# Side-chain swaps in an antibody Fv against aminopeptidase

The target is an aminopeptidase, or possibly one domain of it: MRKDKKQVIGDEIGDAQIKLFLDFEPVDATSPSLHKLIKAYRGLRIDDFERFLTFFVEAGLDLDGKDEHGNDFVALIKDQRNAADYIELIEKARG

The starting Fv, numbered sequentially along each chain, is: VH: QVQLVQSGAEVKKPGASVKVSCKASGYSSGLNFMNWVRQAPGQGLEWMGEILLNSGDTYYDEKFQGRVTMTRDTSISTAYMELSRLRSDDTAVYYCAREILDGYDSDEYWGQGTTVTVSS VL: DIQMTQSPSFLSASVGDRVTITCRASQSISYFLAWYQQKPEKAPKRLIYKASNLESGVPSRFSGSGSGTEFTLTISSLQPEDFATYYCQQDLGPPLTFGQGTKLEIK

All structures here are predicted, and each verdict on binding is computed from them rather than measured.

## Light Ser28Trp + Asn53Met

What happens with tryptophan in CDR-L1 and methionine in CDR-L2?

Predicted binding is far weaker, so the starting design stays. Light Ser28 only grazes target Asn71 and Leu76, while light Asn53 rests on target Val27. The variant cannot be placed reliably. The bulky tryptophan may crowd the interface, but either swap could be responsible.

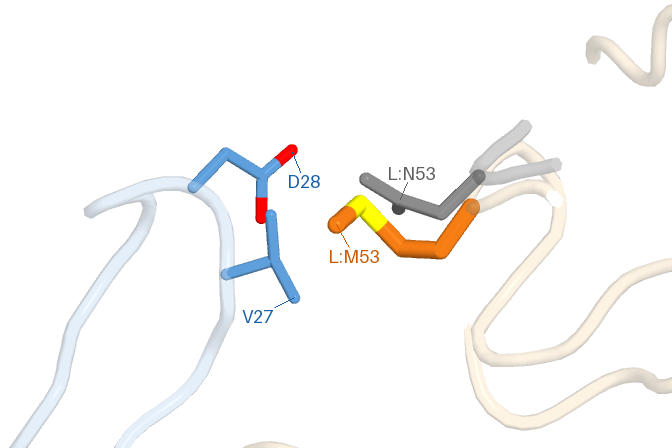
Light Asn53Met, overlaid on the earlier pose, with the old side chain gray, the new one orange, and target Val27 and Asp28 blue. Throughout, dashed lines are the polar contacts of just the one model drawn; a bond that most other predictions lack is treated as absent in the text.

## Heavy Tyr104Asn

How does trading a CDR-H3 ring for a small amide affect binding?

The swap is predicted to strengthen binding and gives the best design so far. The tyrosine merely brushes target Glu25 and Pro26, whereas the asparagine settles against Glu25. A smaller side chain probably fits more easily beside this target loop.

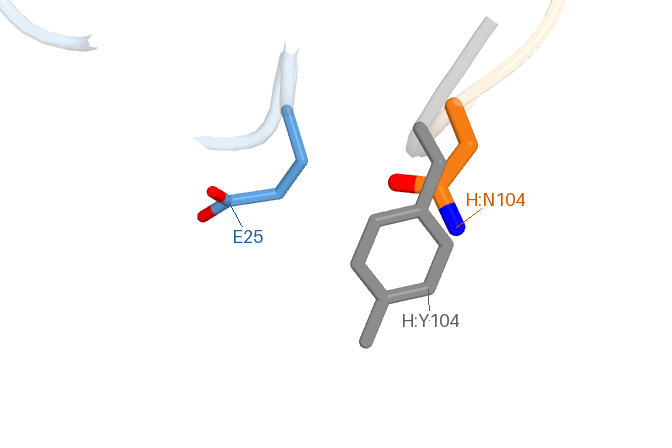
Heavy Tyr104Asn beside target Glu25.

## Light Ser30Asp + Pro95Trp

What do an acid in CDR-L1 and a tryptophan in CDR-L3 do together?

The pair is predicted to bind worse and is dropped. Light Ser30 hydrogen-bonds to target Asp67, and aspartate replaces that bond with a like charge. Light Trp95 gains packing on target Arg81, but the salt bridge from light Asp91 to target Lys39 disappears. The polar losses plausibly outweigh the new contacts.

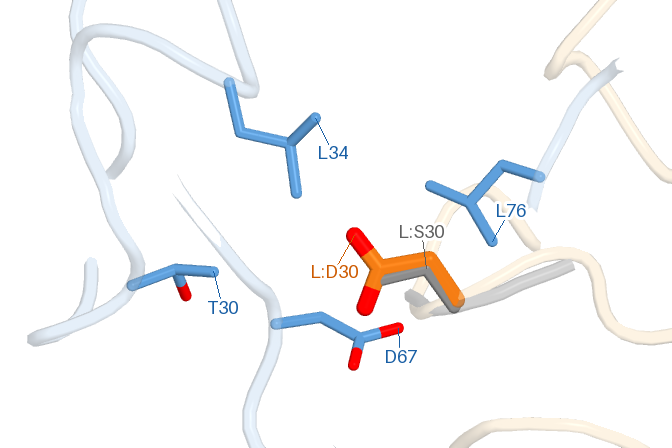
Light Ser30Asp with target Thr30, Leu34, Asp67 and Leu76.

## Heavy Asn35Tyr + Asp57Leu + light Phe32Met

How does the Fv respond to these swaps in CDR-H1, CDR-H2 and CDR-L1?

It is predicted to bind far worse, and none is kept. Heavy Asp57 forms a salt bridge with target Arg45, which leucine cannot make. In the variant's altered pose, heavy Leu57 lies on target Ala29 and His35, and light residue 32 leaves target His35 and Ile38 for Phe21, Gly43 and Leu44. Heavy residue 35 hardly reaches target Arg42 in either form. No single swap can be blamed for the rearrangement.

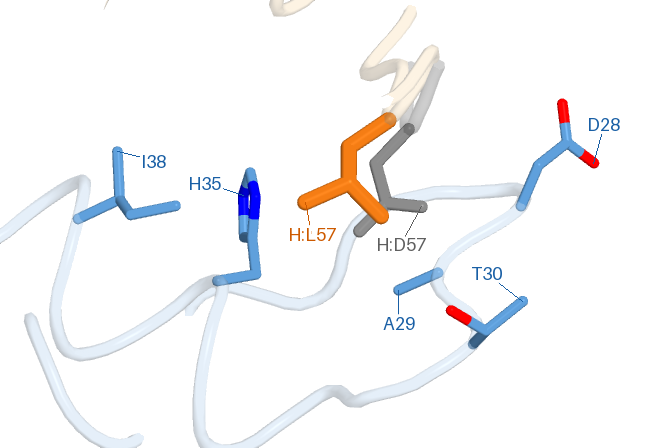
Heavy Asp57Leu near target Ala29 and His35, with the old binder overlaid on the new pose.

## Heavy Ser55Asn + Asp57Asn + Tyr59Phe

What follows from three conservative swaps in CDR-H2?

They are predicted to weaken binding and are set aside. Heavy Asn55 keeps the backbone hydrogen bond to target Asp11. Heavy Asn57 touches target Arg45 without a salt bridge, and heavy Phe59 loses the tyrosine's hydrogen bond to target Arg81 and its packing on Lys5. Similar shapes apparently cannot make up for the missing charge and hydroxyl.

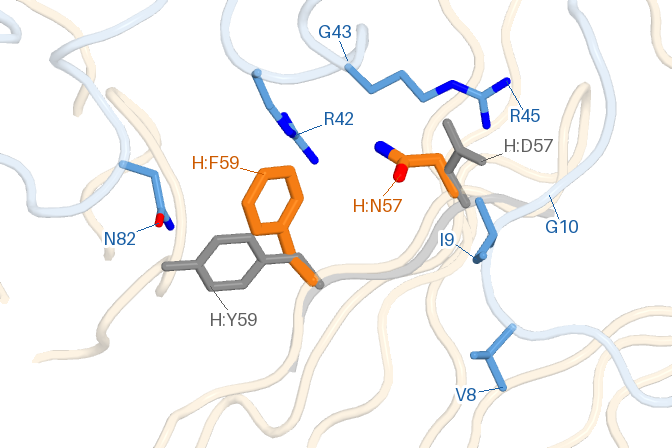
Heavy Asp57Asn + Tyr59Phe with target Ile9, Arg42, Arg45 and Asn82.

## Heavy Phe33Glu + light Phe32Lys

What if phenylalanines in CDR-H1 and CDR-L1 become charged residues?

Predicted binding is much weaker, so both rings stay. Heavy Phe33 lies against target Arg42 and Gly43, and light Phe32 against target His35 and Ile38. The variant docks differently, with heavy Glu33 pairing with target Lys39 and Arg42, and light Lys32 bonding to the backbone of target Gly43. New salt bridges seem a poor substitute for aromatic packing on this helical surface.

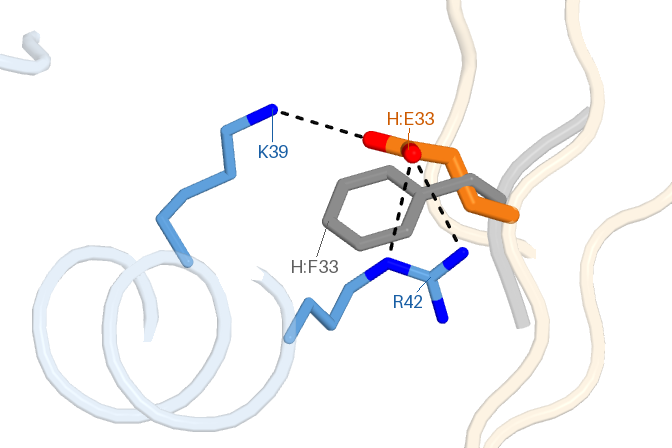
Heavy Phe33Glu with target Lys39 and Arg42, the old binder overlaid on the new pose.

## Heavy Ser55Thr

What does one extra methyl group do in CDR-H2?

The variant is predicted to bind worse, and serine stays. Both residues touch target Ile13, but threonine loses the backbone hydrogen bond to target Asp11. Branching close to the main chain may disturb how the binder loop sits.

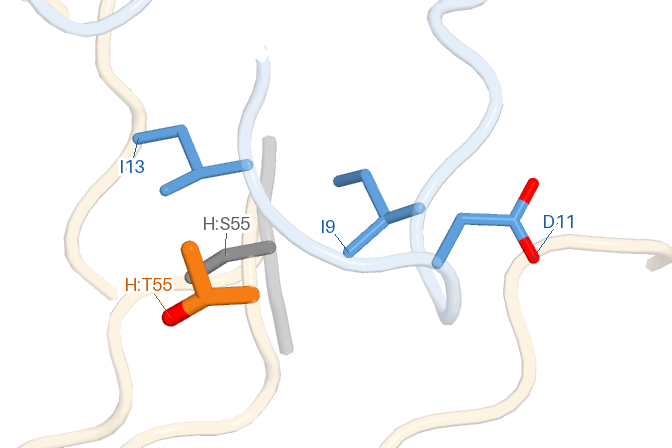
Heavy Ser55Thr with target Ile9, Asp11 and Ile13.

## Light Ser30Asn

How does an amide compare with a hydroxyl at this CDR-L1 position?

This swap alone is predicted to weaken binding greatly and is rejected. Serine hydrogen-bonds to target Asp67 while fitting against Leu76. Asparagine yields no trustworthy pose, so its contacts are unknown. Since it is neutral, the result suggests that size or bonding geometry matters here, beyond avoiding a negative charge.

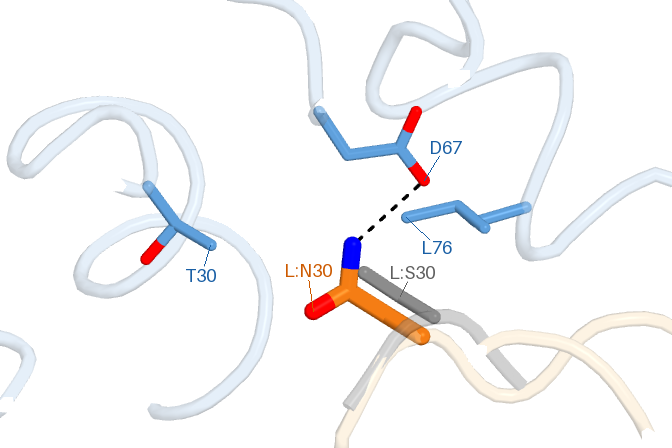
Light Ser30Asn with target Thr30, Asp67 and Leu76.

## Heavy Asp102Asn + light Ser30Met

What comes of neutralizing a CDR-H3 acid while placing methionine in CDR-L1?

Predicted binding is far weaker, and neither swap is kept. Heavy Asp102 has no consistent target contact, while methionine cannot reproduce the hydrogen bond from light Ser30 to target Asp67. The pose is unresolved, but the previous trial makes the light swap the likelier cause.

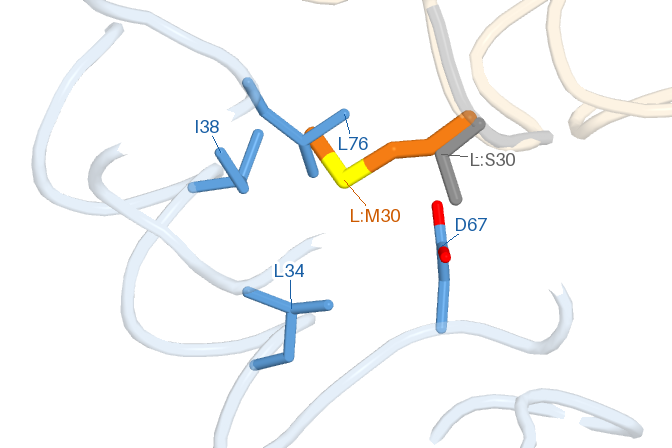
Light Ser30Met, overlaid on the earlier pose, with target Leu34, Ile38, Asp67 and Leu76.

## Heavy Glu99Lys + Leu101Phe + light Ser30Asn

What happens when a charge reversal and a ring in CDR-H3 accompany light Ser30Asn?

The combination is predicted to bind far worse and is discarded. Heavy Glu99 pairs with target Arg42, which lysine would tend to repel, and heavy Leu101 rests on target Phe24. No dependable pose emerges. Light Ser30Asn does that by itself, so the trial says little about either heavy swap.

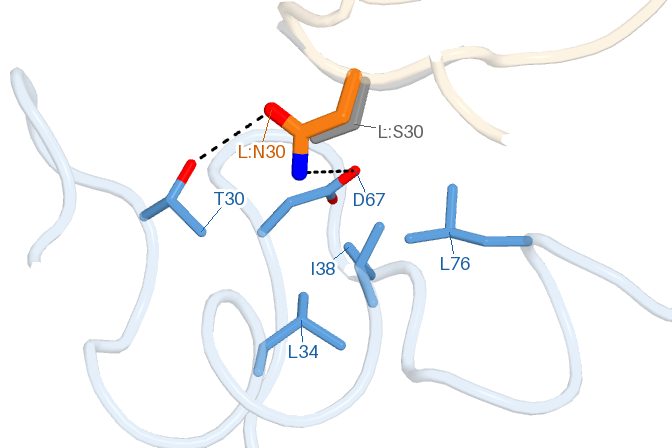
Light Ser30Asn among target Thr30, Leu34, Ile38, Asp67 and Leu76.

## Light Asp91Ser

What is the effect of replacing this CDR-L3 acid with serine?

The swap is predicted to weaken binding sharply, so aspartate remains. Light Asp91 forms a salt bridge with target Lys39. Serine finds no stable partner and the Fv shifts to another pose, suggesting that the charge pair helps anchor it.

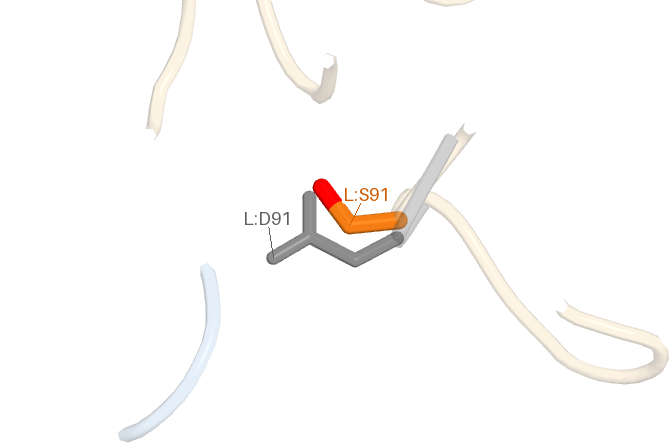
Light Asp91Ser, with the old binder overlaid on the new pose.

## Heavy Asn54Val + Leu101Ser

How does the design fare with valine in CDR-H2 and serine in CDR-H3?

It is predicted to bind better and becomes the best design so far. Heavy Asn54 only skims target Ile13 and Gln17, while valine packs against both. Heavy residue 101 stays on target Phe24 despite shrinking. A nonpolar partner for Ile13 is a plausible explanation, though neither swap is tested alone.

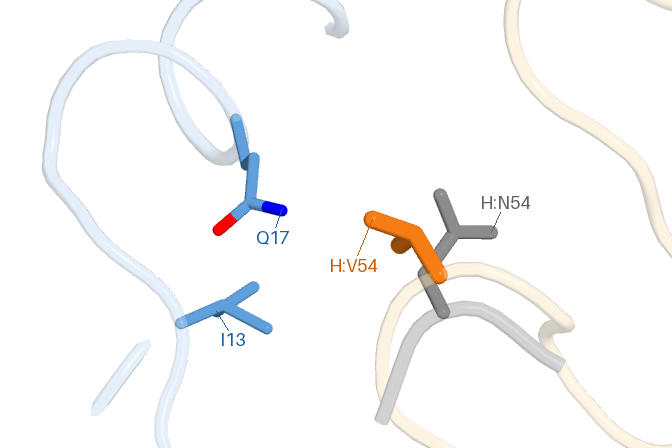
Heavy Asn54Val with target Ile13 and Gln17.

## Heavy Val54Asn + Asp57Val + Asn104Glu

What if asparagine returns to CDR-H2, while that loop loses an acid and CDR-H3 gains one?

Predicted binding is much weaker, and all three are dropped. The swaps remove heavy Val54 from target Ile13 and Gln17, along with the acid that bonds to target Arg45 and the Gly10 backbone. Heavy Glu104 might also repel target Glu25. With no reliable pose, these causes remain guesses.

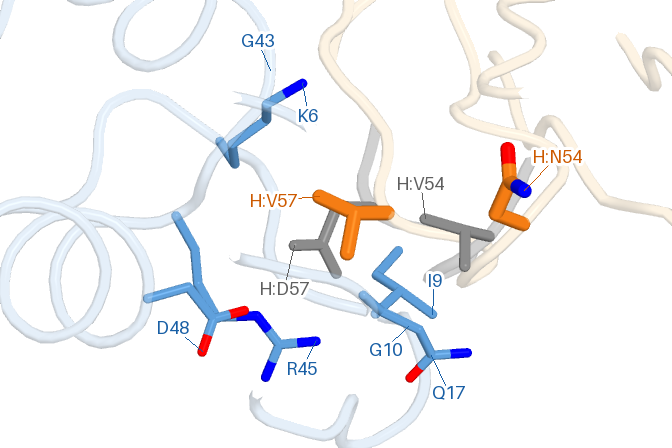
Heavy Val54Asn + Asp57Val, overlaid on the earlier pose, with target Lys6, Gly10, Gln17, Arg45 and Asp48.

## Heavy Ser55Thr beside Val54

How does threonine behave now that its neighbor is valine?

The variant is predicted to bind far worse, and serine again stays. This time the backbone bond to target Asp11 survives, and threonine adds packing on Ile13. However, heavy Asp57 loses its hold on target Lys6 and Gly10, and heavy Thr58 loses its backbone bond to target Gln7. Both threonine trials fit the idea that branching here unsettles CDR-H2.

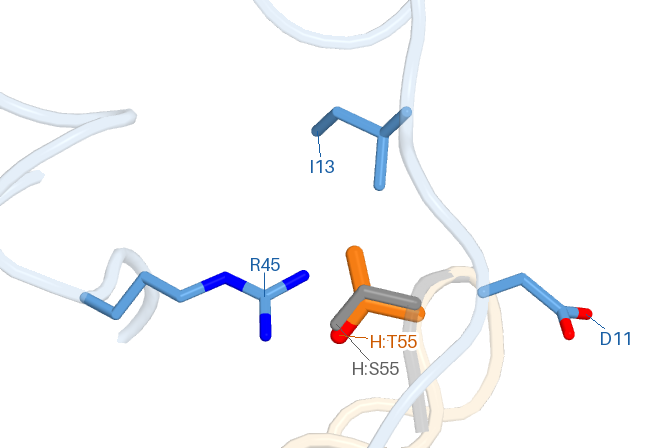
Heavy Ser55Thr with target Asp11, Ile13 and Arg45.

## Heavy Ser101Phe + light Gln27Asn + Ser28Ile

What results from a ring in CDR-H3 plus two neighboring CDR-L1 swaps?

Predicted binding is stronger, making this the best design so far. Heavy Phe101 keeps the contact with target Phe24 and may offer it a broader, aromatic surface. Light residues 27 and 28 remain at the fringe. Elsewhere, light Lys50 gains a salt bridge to target Asp28, while some contacts lapse, including light Asn53 on target Val27. The credit belongs to the set.

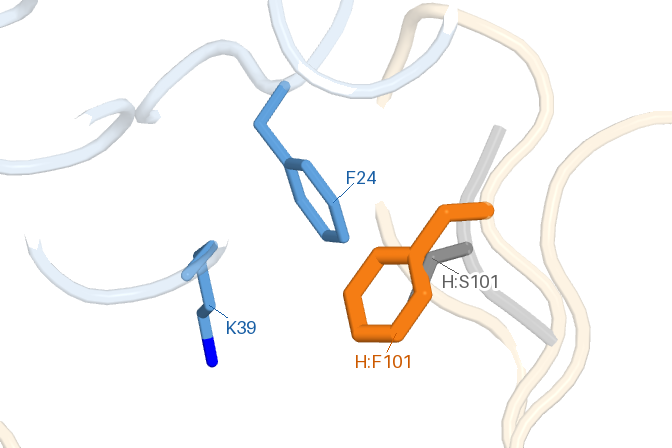
Heavy Ser101Phe with target Phe24 and Lys39.

## Heavy Leu52Tyr + light Tyr31Ala + Gly93Asn

What happens when CDR-H2 gains a tyrosine, CDR-L1 loses one and CDR-L3 gains an amide?

These swaps are predicted to weaken binding and are not kept. Heavy residue 52 lies on target Phe21 either way, and light Asn93 adds a hydrogen bond to target Tyr41. But light Ala31 loses the hydrogen bond to target His35, light Phe32 slips off that histidine, and light Asp91 parts from target Lys39. Those losses probably dominate.

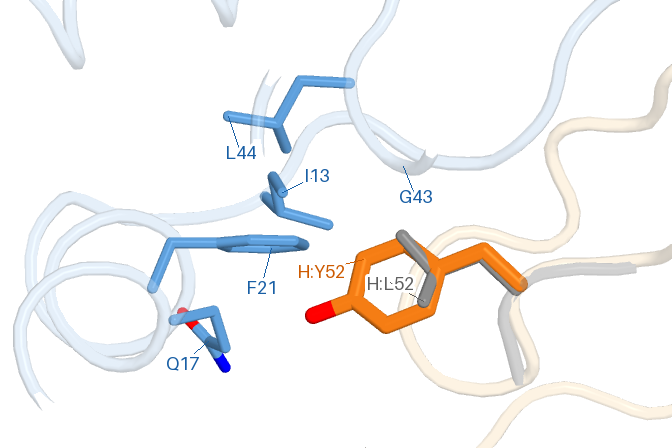
Heavy Leu52Tyr with target Ile13, Gln17, Phe21, Gly43 and Leu44.

## Heavy Asn104Val + light Tyr31Arg

How do valine in CDR-H3 and arginine in CDR-L1 affect the design?

Predicted binding is about the same, so the best design so far stands. Heavy Val104 packs on target Glu25 and Val27, where asparagine scarcely reaches Glu25. Light Arg31 trades the hydrogen bond to target His35 for a salt bridge with Asp28. Meanwhile heavy Phe33 leaves target Phe21, and light Phe32 leaves target His35. Gains and losses appear to cancel.

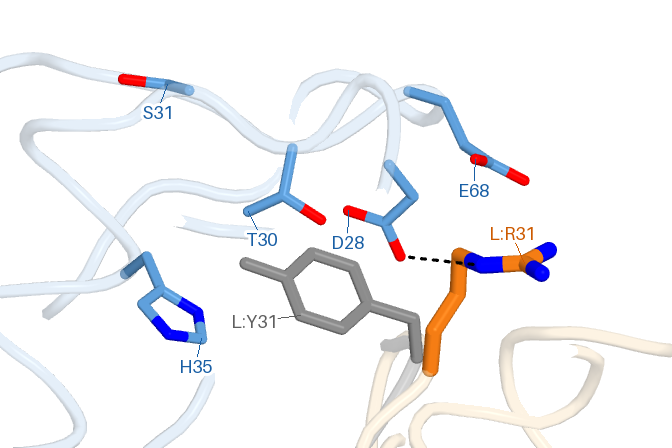
Light Tyr31Arg with target Asp28, Thr30, Ser31, His35 and Glu68.

## Heavy Asn54Val + Leu101Phe + Tyr104Asn + light Gln27Asn + Ser28Ile

The best design overall carries these swaps and is predicted to bind far better than the start, with a confidently modelled interface: VH: QVQLVQSGAEVKKPGASVKVSCKASGYSSGLNFMNWVRQAPGQGLEWMGEILLVSGDTYYDEKFQGRVTMTRDTSISTAYMELSRLRSDDTAVYYCAREIFDGNDSDEYWGQGTTVTVSS VL: DIQMTQSPSFLSASVGDRVTITCRASNIISYFLAWYQQKPEKAPKRLIYKASNLESGVPSRFSGSGSGTEFTLTISSLQPEDFATYYCQQDLGPPLTFGQGTKLEIK

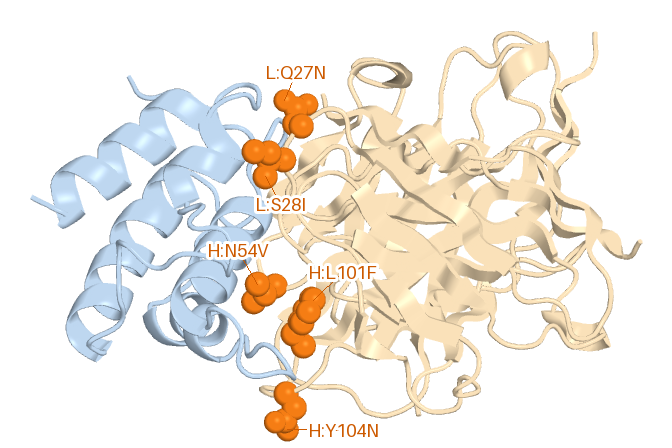
The final complex, with the target pale blue, the binder pale orange and side chains that differ from the start as orange spheres.

The predictions favor acids facing the target's basic residues: light Asp91 at target Lys39, heavy Glu50 and Glu99 at target Arg42, and heavy Asp57 at target Arg45. Of these, only light Asp91 is tested alone.

They also favor nonpolar packing, with heavy Phe33 on target Phe21 and Arg42, light Phe32 on target His35 and Ile38, and heavy Val54 on target Ile13. Heavy position 101 looks more tolerant, since leucine, serine and phenylalanine all reach target Phe24. At heavy 104, compact asparagine is preferred to tyrosine.

Serine is favored at light 30, against target Asp67, and at heavy 55, where CDR-H2 pairs with the target's backbone. The predictions argue against enlarging either serine, removing the paired acids, or replacing heavy Phe33 and light Phe32 together with charged residues.